# One Arginine, Many Neighbours: Fitting a Nanobody to an Hpt Domain

A lone arginine, positively charged and ringed by oily side chains, gives this site its character. It sits on a helix of an Hpt domain-containing protein from the bacterium Undibacterium, and a binder here has to satisfy both the charge and the grease. The binder is a nanobody. No laboratory data stand behind this account: the structures and the binding outcomes are all computational predictions.

Target sequence: MPAFNYAAALQAADPEIIDIMAAPFLAALPQYLQDIETAASEQRHSDLRRHAHTLKGLAGNFGAEPIVSLSHTIEELGKQEQSAEAQPLLTTLKNELREFITVLSASA

Starting nanobody: EVQLVESGGGLVQAGGSLRLSCVASGINSSLELAAWYRQPPGNERDWVATIFDSKTFYADSVKGRFTVSRDNAKNTLYLQMNSLEPEDTATYYCWDFDRNIWGQGTLVTVSS

This is the structural model for those sequences.
Amino acid sequence: MPAFNYAAALQAADPEIIDIMAAPFLAALPQYLQDIETAASEQRHSDLRRHAHTLKGLAGNFGAEPIVSLSHTIEELGKQEQSAEAQPLLTTLKNELREFITVLSASA
Amino acid sequence: EVQLVESGGGLVQAGGSLRLSCVASGINSSLELAAWYRQPPGNERDWVATIFDSKTFYADSVKGRFTVSRDNAKNTLYLQMNSLEPEDTATYYCWDFDRNIWGQGTLVTVSS
Repeated sequence: MPAFNYAAALQAADPEIIDIMAAPFLAALPQYLQDIETAASEQRHSDLRRHAHTLKGLAGNFGAEPIVSLSHTIEELGKQEQSAEAQPLLTTLKNELREFITVLSASA
Repeated sequence: EVQLVESGGGLVQAGGSLRLSCVASGINSSLELAAWYRQPPGNERDWVATIFDSKTFYADSVKGRFTVSRDNAKNTLYLQMNSLEPEDTATYYCWDFDRNIWGQGTLVTVSS
């Protein structure tokens, strides 16, 4: 399957949204990762649901659809009290975030 | 385990320069995707610059004045800061993406 094109998604997004939100997102990203990883590892279902919901919404502003989709799945696992099942998805999420933040850093 | 240690901070006059270092130590301590952040006194941590492989990216507030680089042989990330201004006063942190770890920070104070 071809890799998702984050650069094209950002080009299609509203440039004003990118200008306003890119640096704050990059500033908060380490904490978003920490919160999701901790909630999954400690099986904090309500926290996992909440943190995944937040990441989903923020990624949506940038058209980062693989991150939106992964965050939605992790949110549903938290809602269903299946937070341990999120662990394999966290690896995939971090791989997608790696690609996204390098592209976002170039646009910020 | 991997640890990050920043150094090179200090007191400098406006217009001056400093070079910060972030040394990664420990087993498998390479830094492929890393970043510099800063926390001004009494404020939240801000993104400063990112390095991925050979590509570098900068926040608008530091473009043209700061340069991030990496020495893979020394597992060291650098931040060269030129034309420093009082608003650059902050504790500077390096961050490793893959491990989601921070150093302890190094304080930079720019006097007017």

Numbering is sequential along each chain, not an antibody scheme. The arginine is the target's Arg98. Around it lie the target's Leu33, Lys94, Leu97 and Ile101, with Leu26, Ala27 and Pro30 to one side and Thr102, Ser105 and Ala106 to the other. Each step below alters the reference, meaning the best design so far by prediction.

## 1. E32D

Binder residue 32 sits in CDR1, where Glu32 forms a salt bridge with the target's Arg98. Does the E32D variant retain less affinity for the target than the reference?

No, it is predicted to hold more, and it becomes the new reference. Asp32 keeps the salt bridge. The acid is the same but one carbon shorter, which may suit the space beside Arg98 better.

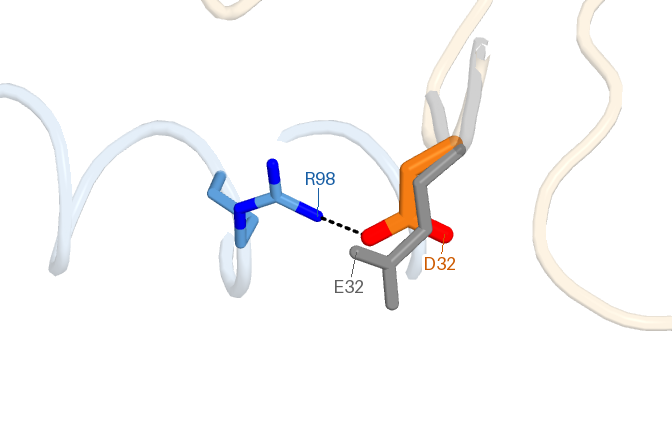
E32D beside the target's Arg98, with the old side chain gray, the new one orange and the target's residue blue. Only one of the repeated predictions is pictured each time, with dashes for its possible hydrogen bonds; the discussion ignores those that don't recur across predictions.

## 2. F57T

In CDR2, the binder's Phe57 lies against the target's Ser105 and Ala106. Would you call the F57T replacement a gain or a loss for binding?

Seemingly a loss, in the model's view, so the reference stands. Thr57 still reaches Ser105 and Ala106, while the neighbouring Thr50 loses its hydrogen bond to Ser105. These contacts don't clearly explain the result.

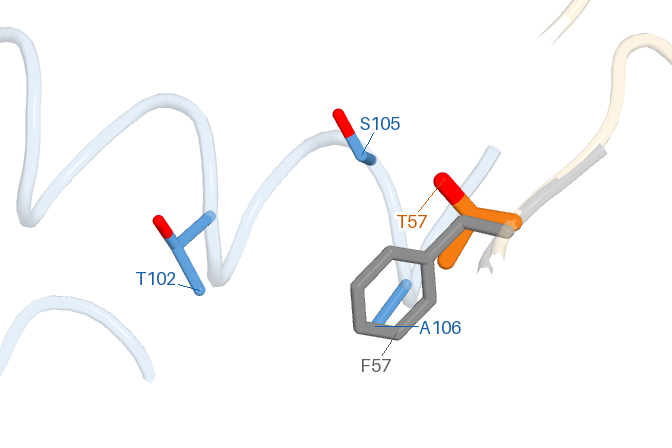
F57T near the target's Thr102, Ser105 and Ala106.

## 3. F57Y, F97P and D98Y

This step pairs a change at Phe57 with two in CDR3. Phe97 nestles among the target's Leu33, Lys94, Leu97, Arg98 and Ile101. Asp98 makes a backbone hydrogen bond to Lys94 and a salt bridge with Arg98. Does the triple variant bind the target less well than the reference?

Yes, far less well by prediction, and the reference is kept. The model finds no trustworthy placement for the variant. Proline has no aromatic ring and tyrosine no negative charge, so either CDR3 change could hurt, but the step can't separate them.

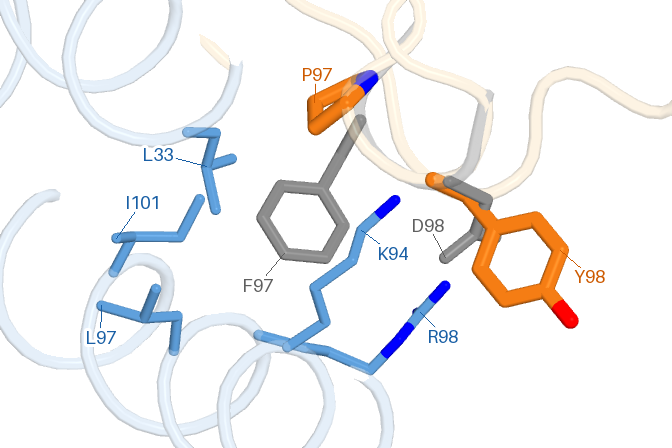
F97P and D98Y, laid onto the earlier design's pose, near the target's Leu33, Lys94, Leu97, Arg98 and Ile101.

## 4. D32W

Asp32 in the reference holds its salt bridge with the target's Arg98. Does the D32W variant retain less affinity than the reference?

Yes, far less is expected, and the reference doesn't change. No reliable docked arrangement emerges. Tryptophan is bulky and carries no charge to answer Arg98, which probably matters here.

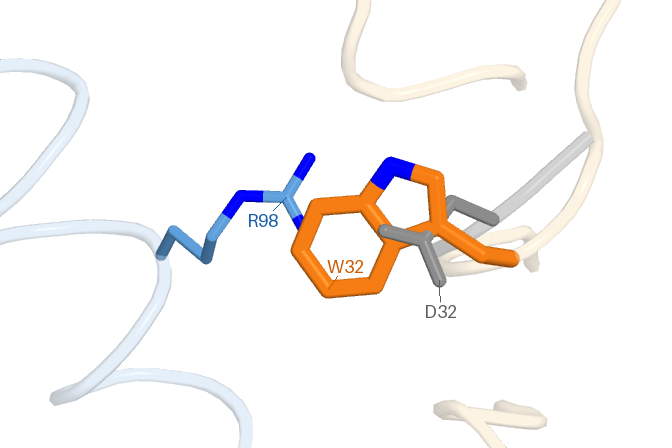
D32W, laid onto the earlier design's pose, by the target's Arg98.

## 5. T50Y

The binder's Thr50, in CDR2, touches the target's Ser105 and hydrogen-bonds to it. Is the T50Y replacement a gain or a loss for binding?

Seemingly neither; the prediction is a wash, and the reference stays. Tyr50 gives up Ser105 and leans on Leu26 and Ile101 instead. Nearby, Phe52 gains contact with Arg98 and Phe57 with Thr102, while Trp47 lets go of Ala108. New oily contact may roughly repay the lost hydrogen bond.

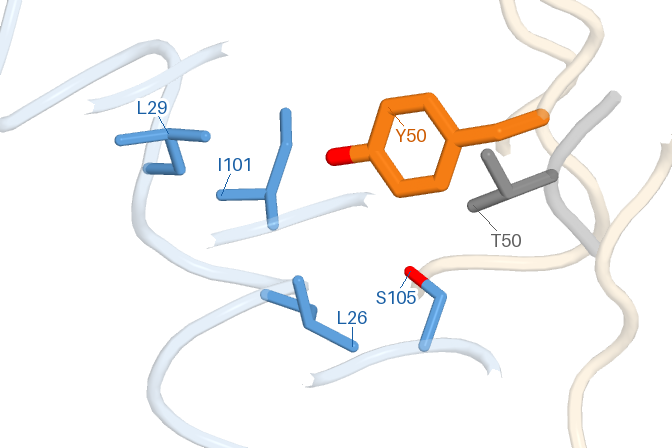
T50Y among the target's Leu26, Leu29, Ile101 and Ser105.

## 6. F97M

Phe97 fills the oily stretch around the target's Leu33, Leu97 and Ile101, also touching Lys94 and Arg98. Does the F97M variant bind the target less well than the reference?

Yes, much less well, according to the prediction; the reference holds. Yet Met97 meets all the same target residues. Elsewhere, Phe52 gains Arg98 and Asn100 gains a hydrogen bond to Glu37, while Thr50 loses its contact and hydrogen bond with Ser105. The contacts don't account for so large a drop, though methionine's lack of a flat aromatic ring may contribute.

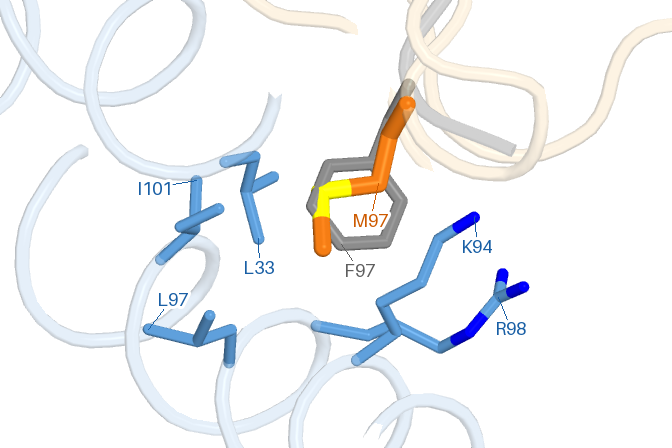
F97M among the target's Leu33, Lys94, Leu97, Arg98 and Ile101.

## 7. F57A

Back in CDR2, Phe57 again rests on the target's Ser105 and Ala106. Does the F57A variant retain less affinity than the reference?

No, it is predicted to retain about the same, and the reference remains. Ala57 still meets Ser105 but no longer Ala106, and Phe97 loses touch with Lys94. The large ring at 57 seems to earn little for its size.

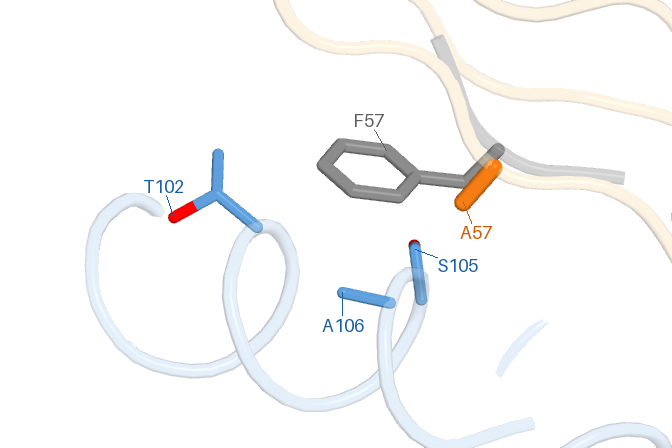
F57A near the target's Thr102, Ser105 and Ala106.

## 8. Y58K

Tyr58, also in CDR2, sits at the margin and only grazes the target's Ala108. Is the Y58K replacement a gain or a loss for binding?

Seemingly neither, as far as the model can tell, so nothing is carried forward. Lys58 makes the same glancing contact with Ala108. A side chain this far out probably has little to win or lose.

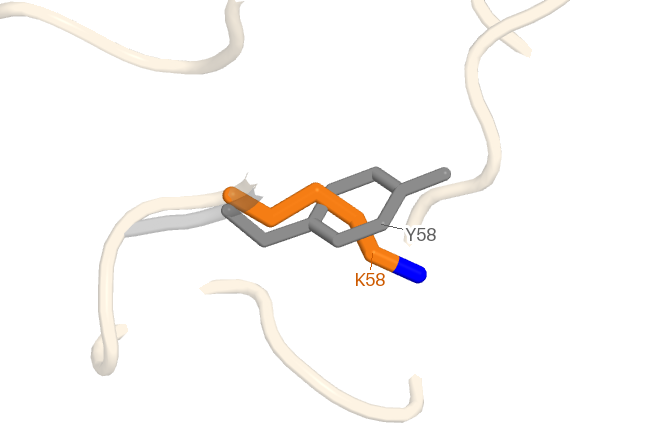
Y58K at the edge of the interface, with no target residue close enough to be drawn.

## 9. L33I, Y58R and F97W

The binder's Leu33, in CDR1, presses on the target's Arg98, Ile101 and Thr102. Tyr58 skims Ala108, and Phe97 occupies its oily patch. Does the variant with all three replacements bind the target less well than the reference?

Yes, less well by prediction, and the reference is retained. Trp97 keeps all of Phe97's contacts and adds the target's Leu29, but Ile33 holds only Arg98, and Arg58 does no more than Tyr58 did. Asp32 loses its salt bridge with Arg98, and Thr50 loses Ser105. Gains by Phe52 at Arg98, Phe57 at Thr102 and the backbone of Asp60 at Ala108 don't appear to compensate. The lost salt bridge is a plausible cause, but no single replacement can be blamed.

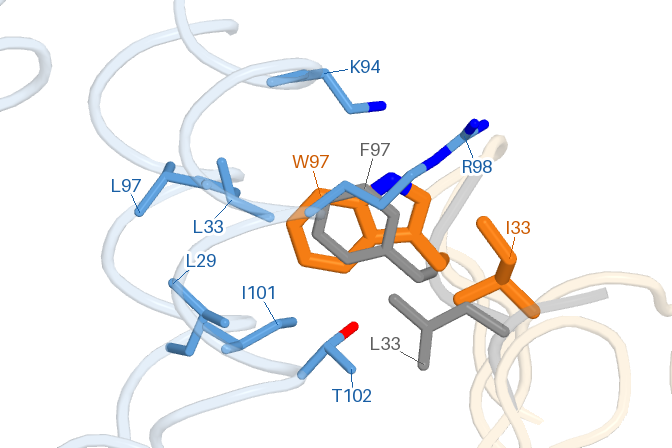
F97W and L33I near the target's Leu29, Leu33, Lys94, Leu97, Arg98, Ile101 and Thr102.

## 10. F97D

Here Phe97, with its contacts to the target's Leu33, Lys94, Leu97, Arg98 and Ile101, changes alone. Does the F97D variant retain less affinity than the reference?

Yes, far less in the prediction, and the reference is unchanged. The model can't place the variant with any assurance. Lys94 and Arg98 might welcome an acid, but a charged group is a poor match for the leucines and isoleucine around them.

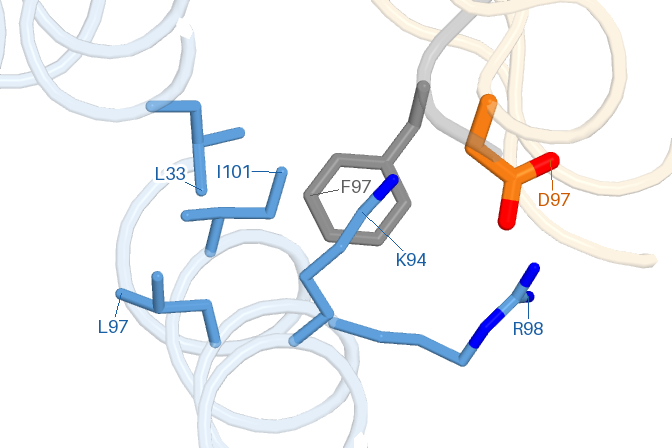
F97D, laid onto the earlier design's pose, near the target's Leu33, Lys94, Leu97, Arg98 and Ile101.

## 11. F97N

The same phenylalanine, in the same oily surroundings, now becomes a polar residue without charge. Is the F97N replacement a gain or a loss for binding?

Seemingly a loss, and a large one by prediction; the reference stays in place. Again no dependable pose appears. Asparagine is small and polar, so it likely can't replace the greasy surface of the ring.

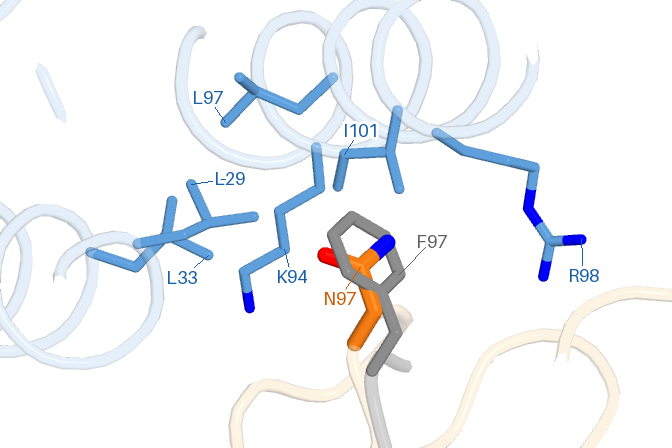
F97N near the target's Leu29, Leu33, Lys94, Leu97, Arg98 and Ile101.

## 12. D32A

Asp32 forms its salt bridge with the target's Arg98. Does the D32A variant, which removes the acid without adding bulk, bind the target less well than the reference?

Yes, far less well, the model suggests, and the reference is kept. Ala32 has only a faint contact with Arg98. Phe52 moves onto Arg98, while Thr50 loses its packing against Ser105. The missing negative charge is the likely reason.

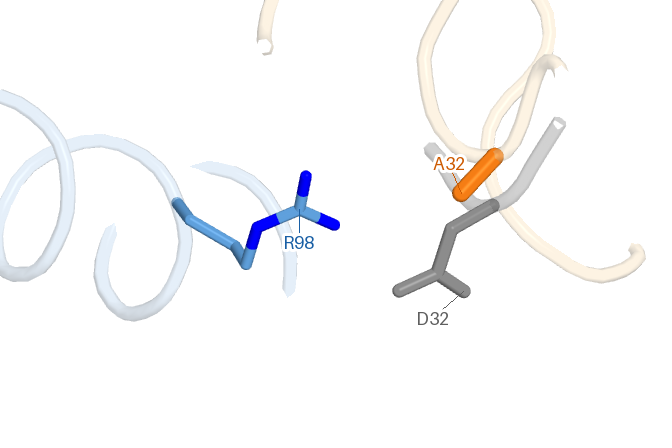
D32A beside the target's Arg98.

## 13. A34L, F52R and K55T

Neither Ala34 in CDR1 nor Lys55 in CDR2 has a steady contact with the target. Phe52, in CDR2, rests on the target's Thr102. Does the variant with these three replacements retain less affinity than the reference?

No, it is predicted to hold far more, and all three changes pass into the new reference. Arg52 forms a salt bridge with the target's Glu99, hydrogen-bonds to Thr102 and lies along Arg98 despite their like charges. Leu34 and Thr55 still lack steady contacts. Phe57 gains Thr102, and Leu33 loses Arg98. The salt bridge with Glu99 may drive the improvement, but the three replacements weren't separated.

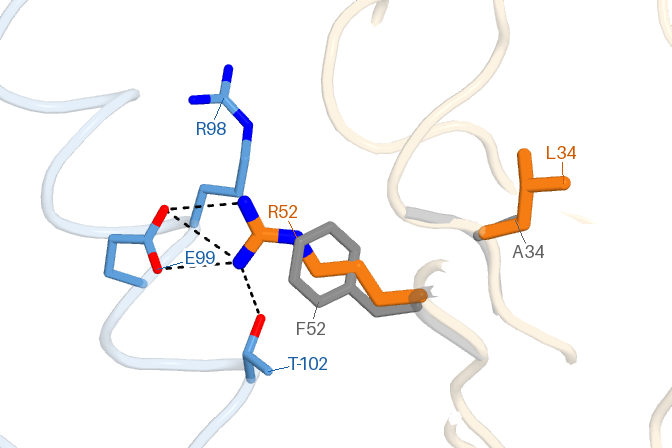
F52R and A34L near the target's Arg98, Glu99 and Thr102.

## 14. T50H, Y58M and N100W

Thr50 bonds to the target's Ser105, and Tyr58 brushes Ala108. Asn100, in CDR3, uses its side chain to hydrogen-bond to the backbone of Pro30. Taken together, are these replacements a gain or a loss for binding?

Seemingly a heavy loss, by prediction, so the reference stands. His50 keeps the hydrogen bond to Ser105, and Met58 has no steady contact. Trp100 abandons Pro30 for Leu33, Glu37 and Lys94. Trp47 gains Ala27, but Tyr37 loses Leu26 and Arg52 loses its packing on Thr102. The missing bond to Pro30 may matter, though the step doesn't isolate it.

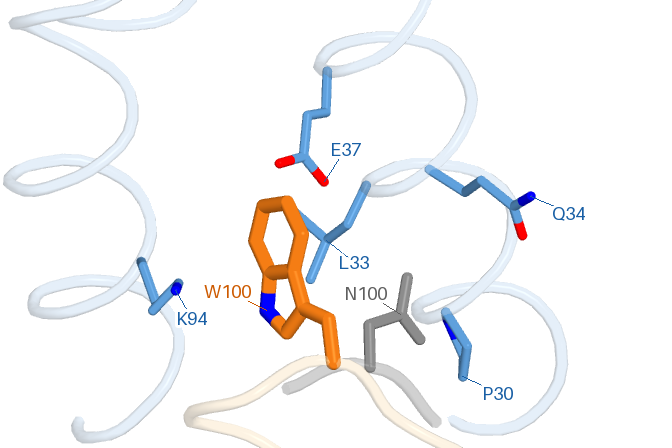
N100W near the target's Pro30, Leu33, Gln34, Glu37 and Lys94.

## 15. D32Y, T50Y and D98Y

Asp32 and Asp98 both form salt bridges with the target's Arg98, and Asp98 adds a backbone hydrogen bond to Lys94. Thr50 bonds to Ser105. Does the variant with three tyrosines bind the target less well than the reference?

Yes, far less well by prediction, and the reference holds. Tyr32 finds no steady partner. Tyr50 reaches Leu26, Ile101 and Ser105, and Tyr98 keeps only the backbone bond to Lys94. Tyr37, Trp47 and Arg52 each lose a contact as well. Arg98 is left without either acid, a likely problem, though the shares of blame are unknown.

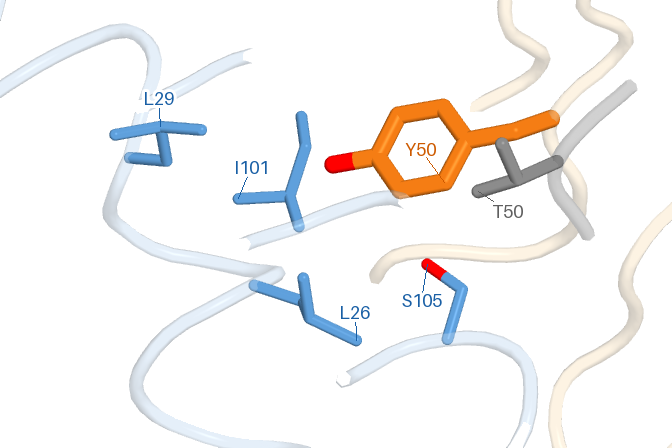
T50Y among the target's Leu26, Leu29, Ile101 and Ser105.

## 16. Y58R, W95I and F97N

Tyr58 grazes the target's Ala108, Trp95 in CDR3 covers Pro30, and Phe97 sits in its oily patch. Does the variant with these replacements retain less affinity than the reference?

Yes, far less is predicted, and the reference remains. The whole pose shifts. Arg58 has no steady contact, Ile95 scarcely meets Pro30, and Asn97 keeps only Ile101. Leu33 and Asp98 gain packing on Arg98, but Asp98 loses its backbone bond to Lys94 and Phe57 loses Thr102. Lost aromatic surface probably contributes; F97N alone fared just as badly in the earlier reference.

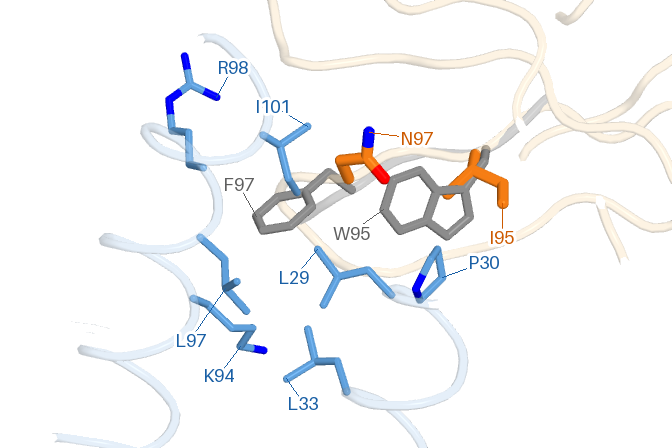
F97N and W95I near the target's Leu29, Pro30, Leu33, Lys94, Leu97, Arg98 and Ile101.

## 17. F57G

Phe57 now touches the target's Thr102, Ser105 and Ala106. Is the F57G replacement, which removes the side chain entirely, a gain or a loss for binding?

Seemingly a gain, on the model's reckoning, and Gly57 joins the reference. It has only slight contact with Ser105 and Ala106. Leu33 picks up Arg98 and Thr102, and Trp47 picks up Ala23, although Thr50 loses its hydrogen bond to Ser105. Without the bulky ring, neighbouring residues may settle more closely.

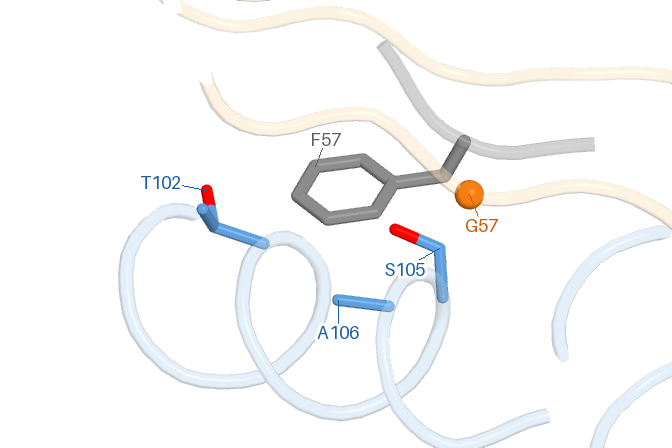
F57G near the target's Thr102, Ser105 and Ala106.

## 18. D98N

Asp98 pairs a backbone hydrogen bond to the target's Lys94 with a salt bridge to Arg98. Does the D98N variant bind the target less well than the reference?

No, just as well by prediction, so the reference is left as it is. Asn98 keeps the backbone bond and hydrogen-bonds to Arg98 instead of forming a salt bridge. Thr50 regains its bond to Ser105, while Trp47 loses Ala27. A polar group may be enough here while Asp32 still supplies a charge.

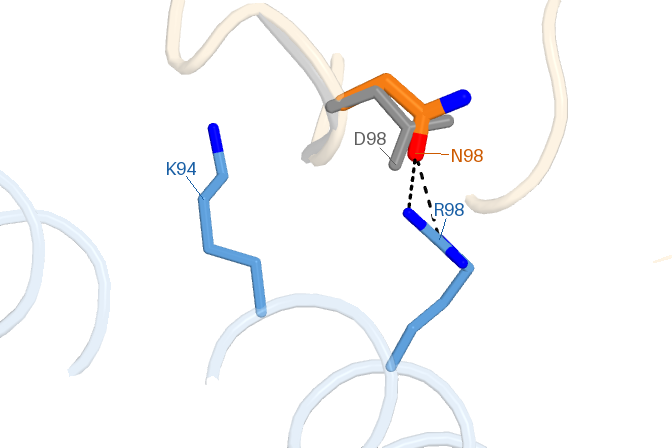
D98N beside the target's Lys94 and Arg98.

## The best design

The overall best is the reference left by F57G. It carries E32D, A34L, F52R, K55T and F57G, and is predicted to bind far better than the starting nanobody.

Final nanobody: EVQLVESGGGLVQAGGSLRLSCVASGINSSLDLLAWYRQPPGNERDWVATIRDSTTGYADSVKGRFTVSRDNAKNTLYLQMNSLEPEDTATYYCWDFDRNIWGQGTLVTVSS

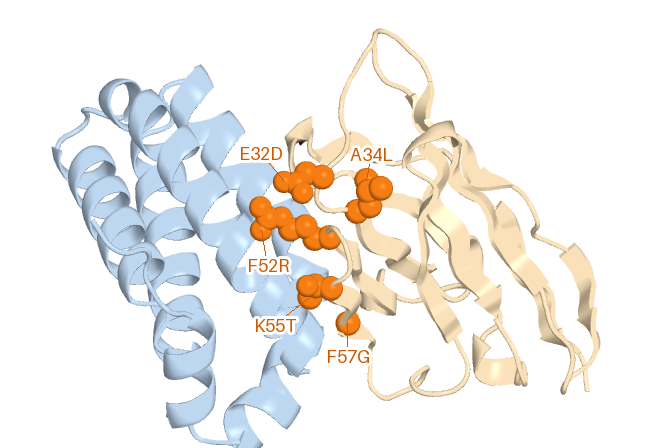
The whole final complex, target pale blue and binder pale orange, with the side chains that differ from the start as orange spheres.

## What this target wants from a binder

The predictions favor a short acid at binder position 32, facing the target's Arg98. Aspartate beats glutamate, while alanine and tryptophan each fall far behind. Position 98 is more forgiving: aspartate and asparagine rank alike, and tyrosine appears only in failing groups.

Position 97 calls for phenylalanine against the target's Leu33, Leu97 and Ile101. Methionine, aspartate and asparagine are all predicted to be far worse, and tryptophan did no better within a group. Contact alone is no guarantee, as methionine shows.

At 52, arginine looks attractive for reaching Glu99 and Thr102, though its benefit was never separated from A34L and K55T. At 57, less is favored: glycine improves the prediction and alanine matches phenylalanine, but threonine's poorer showing remains unexplained. Position 50 tolerates threonine or tyrosine, and 58 seems to matter little.

Asn100 and Trp95 both engage Pro30 and are worth keeping, though they changed only in groups. Framework residues Tyr37, Trp47 and Trp102 cover the neighbouring surface around Leu26, Ala27 and Pro30, and were never tested. Above all, the predictions advise against leaving Arg98 without an acid at 32 or putting a polar side chain at 97.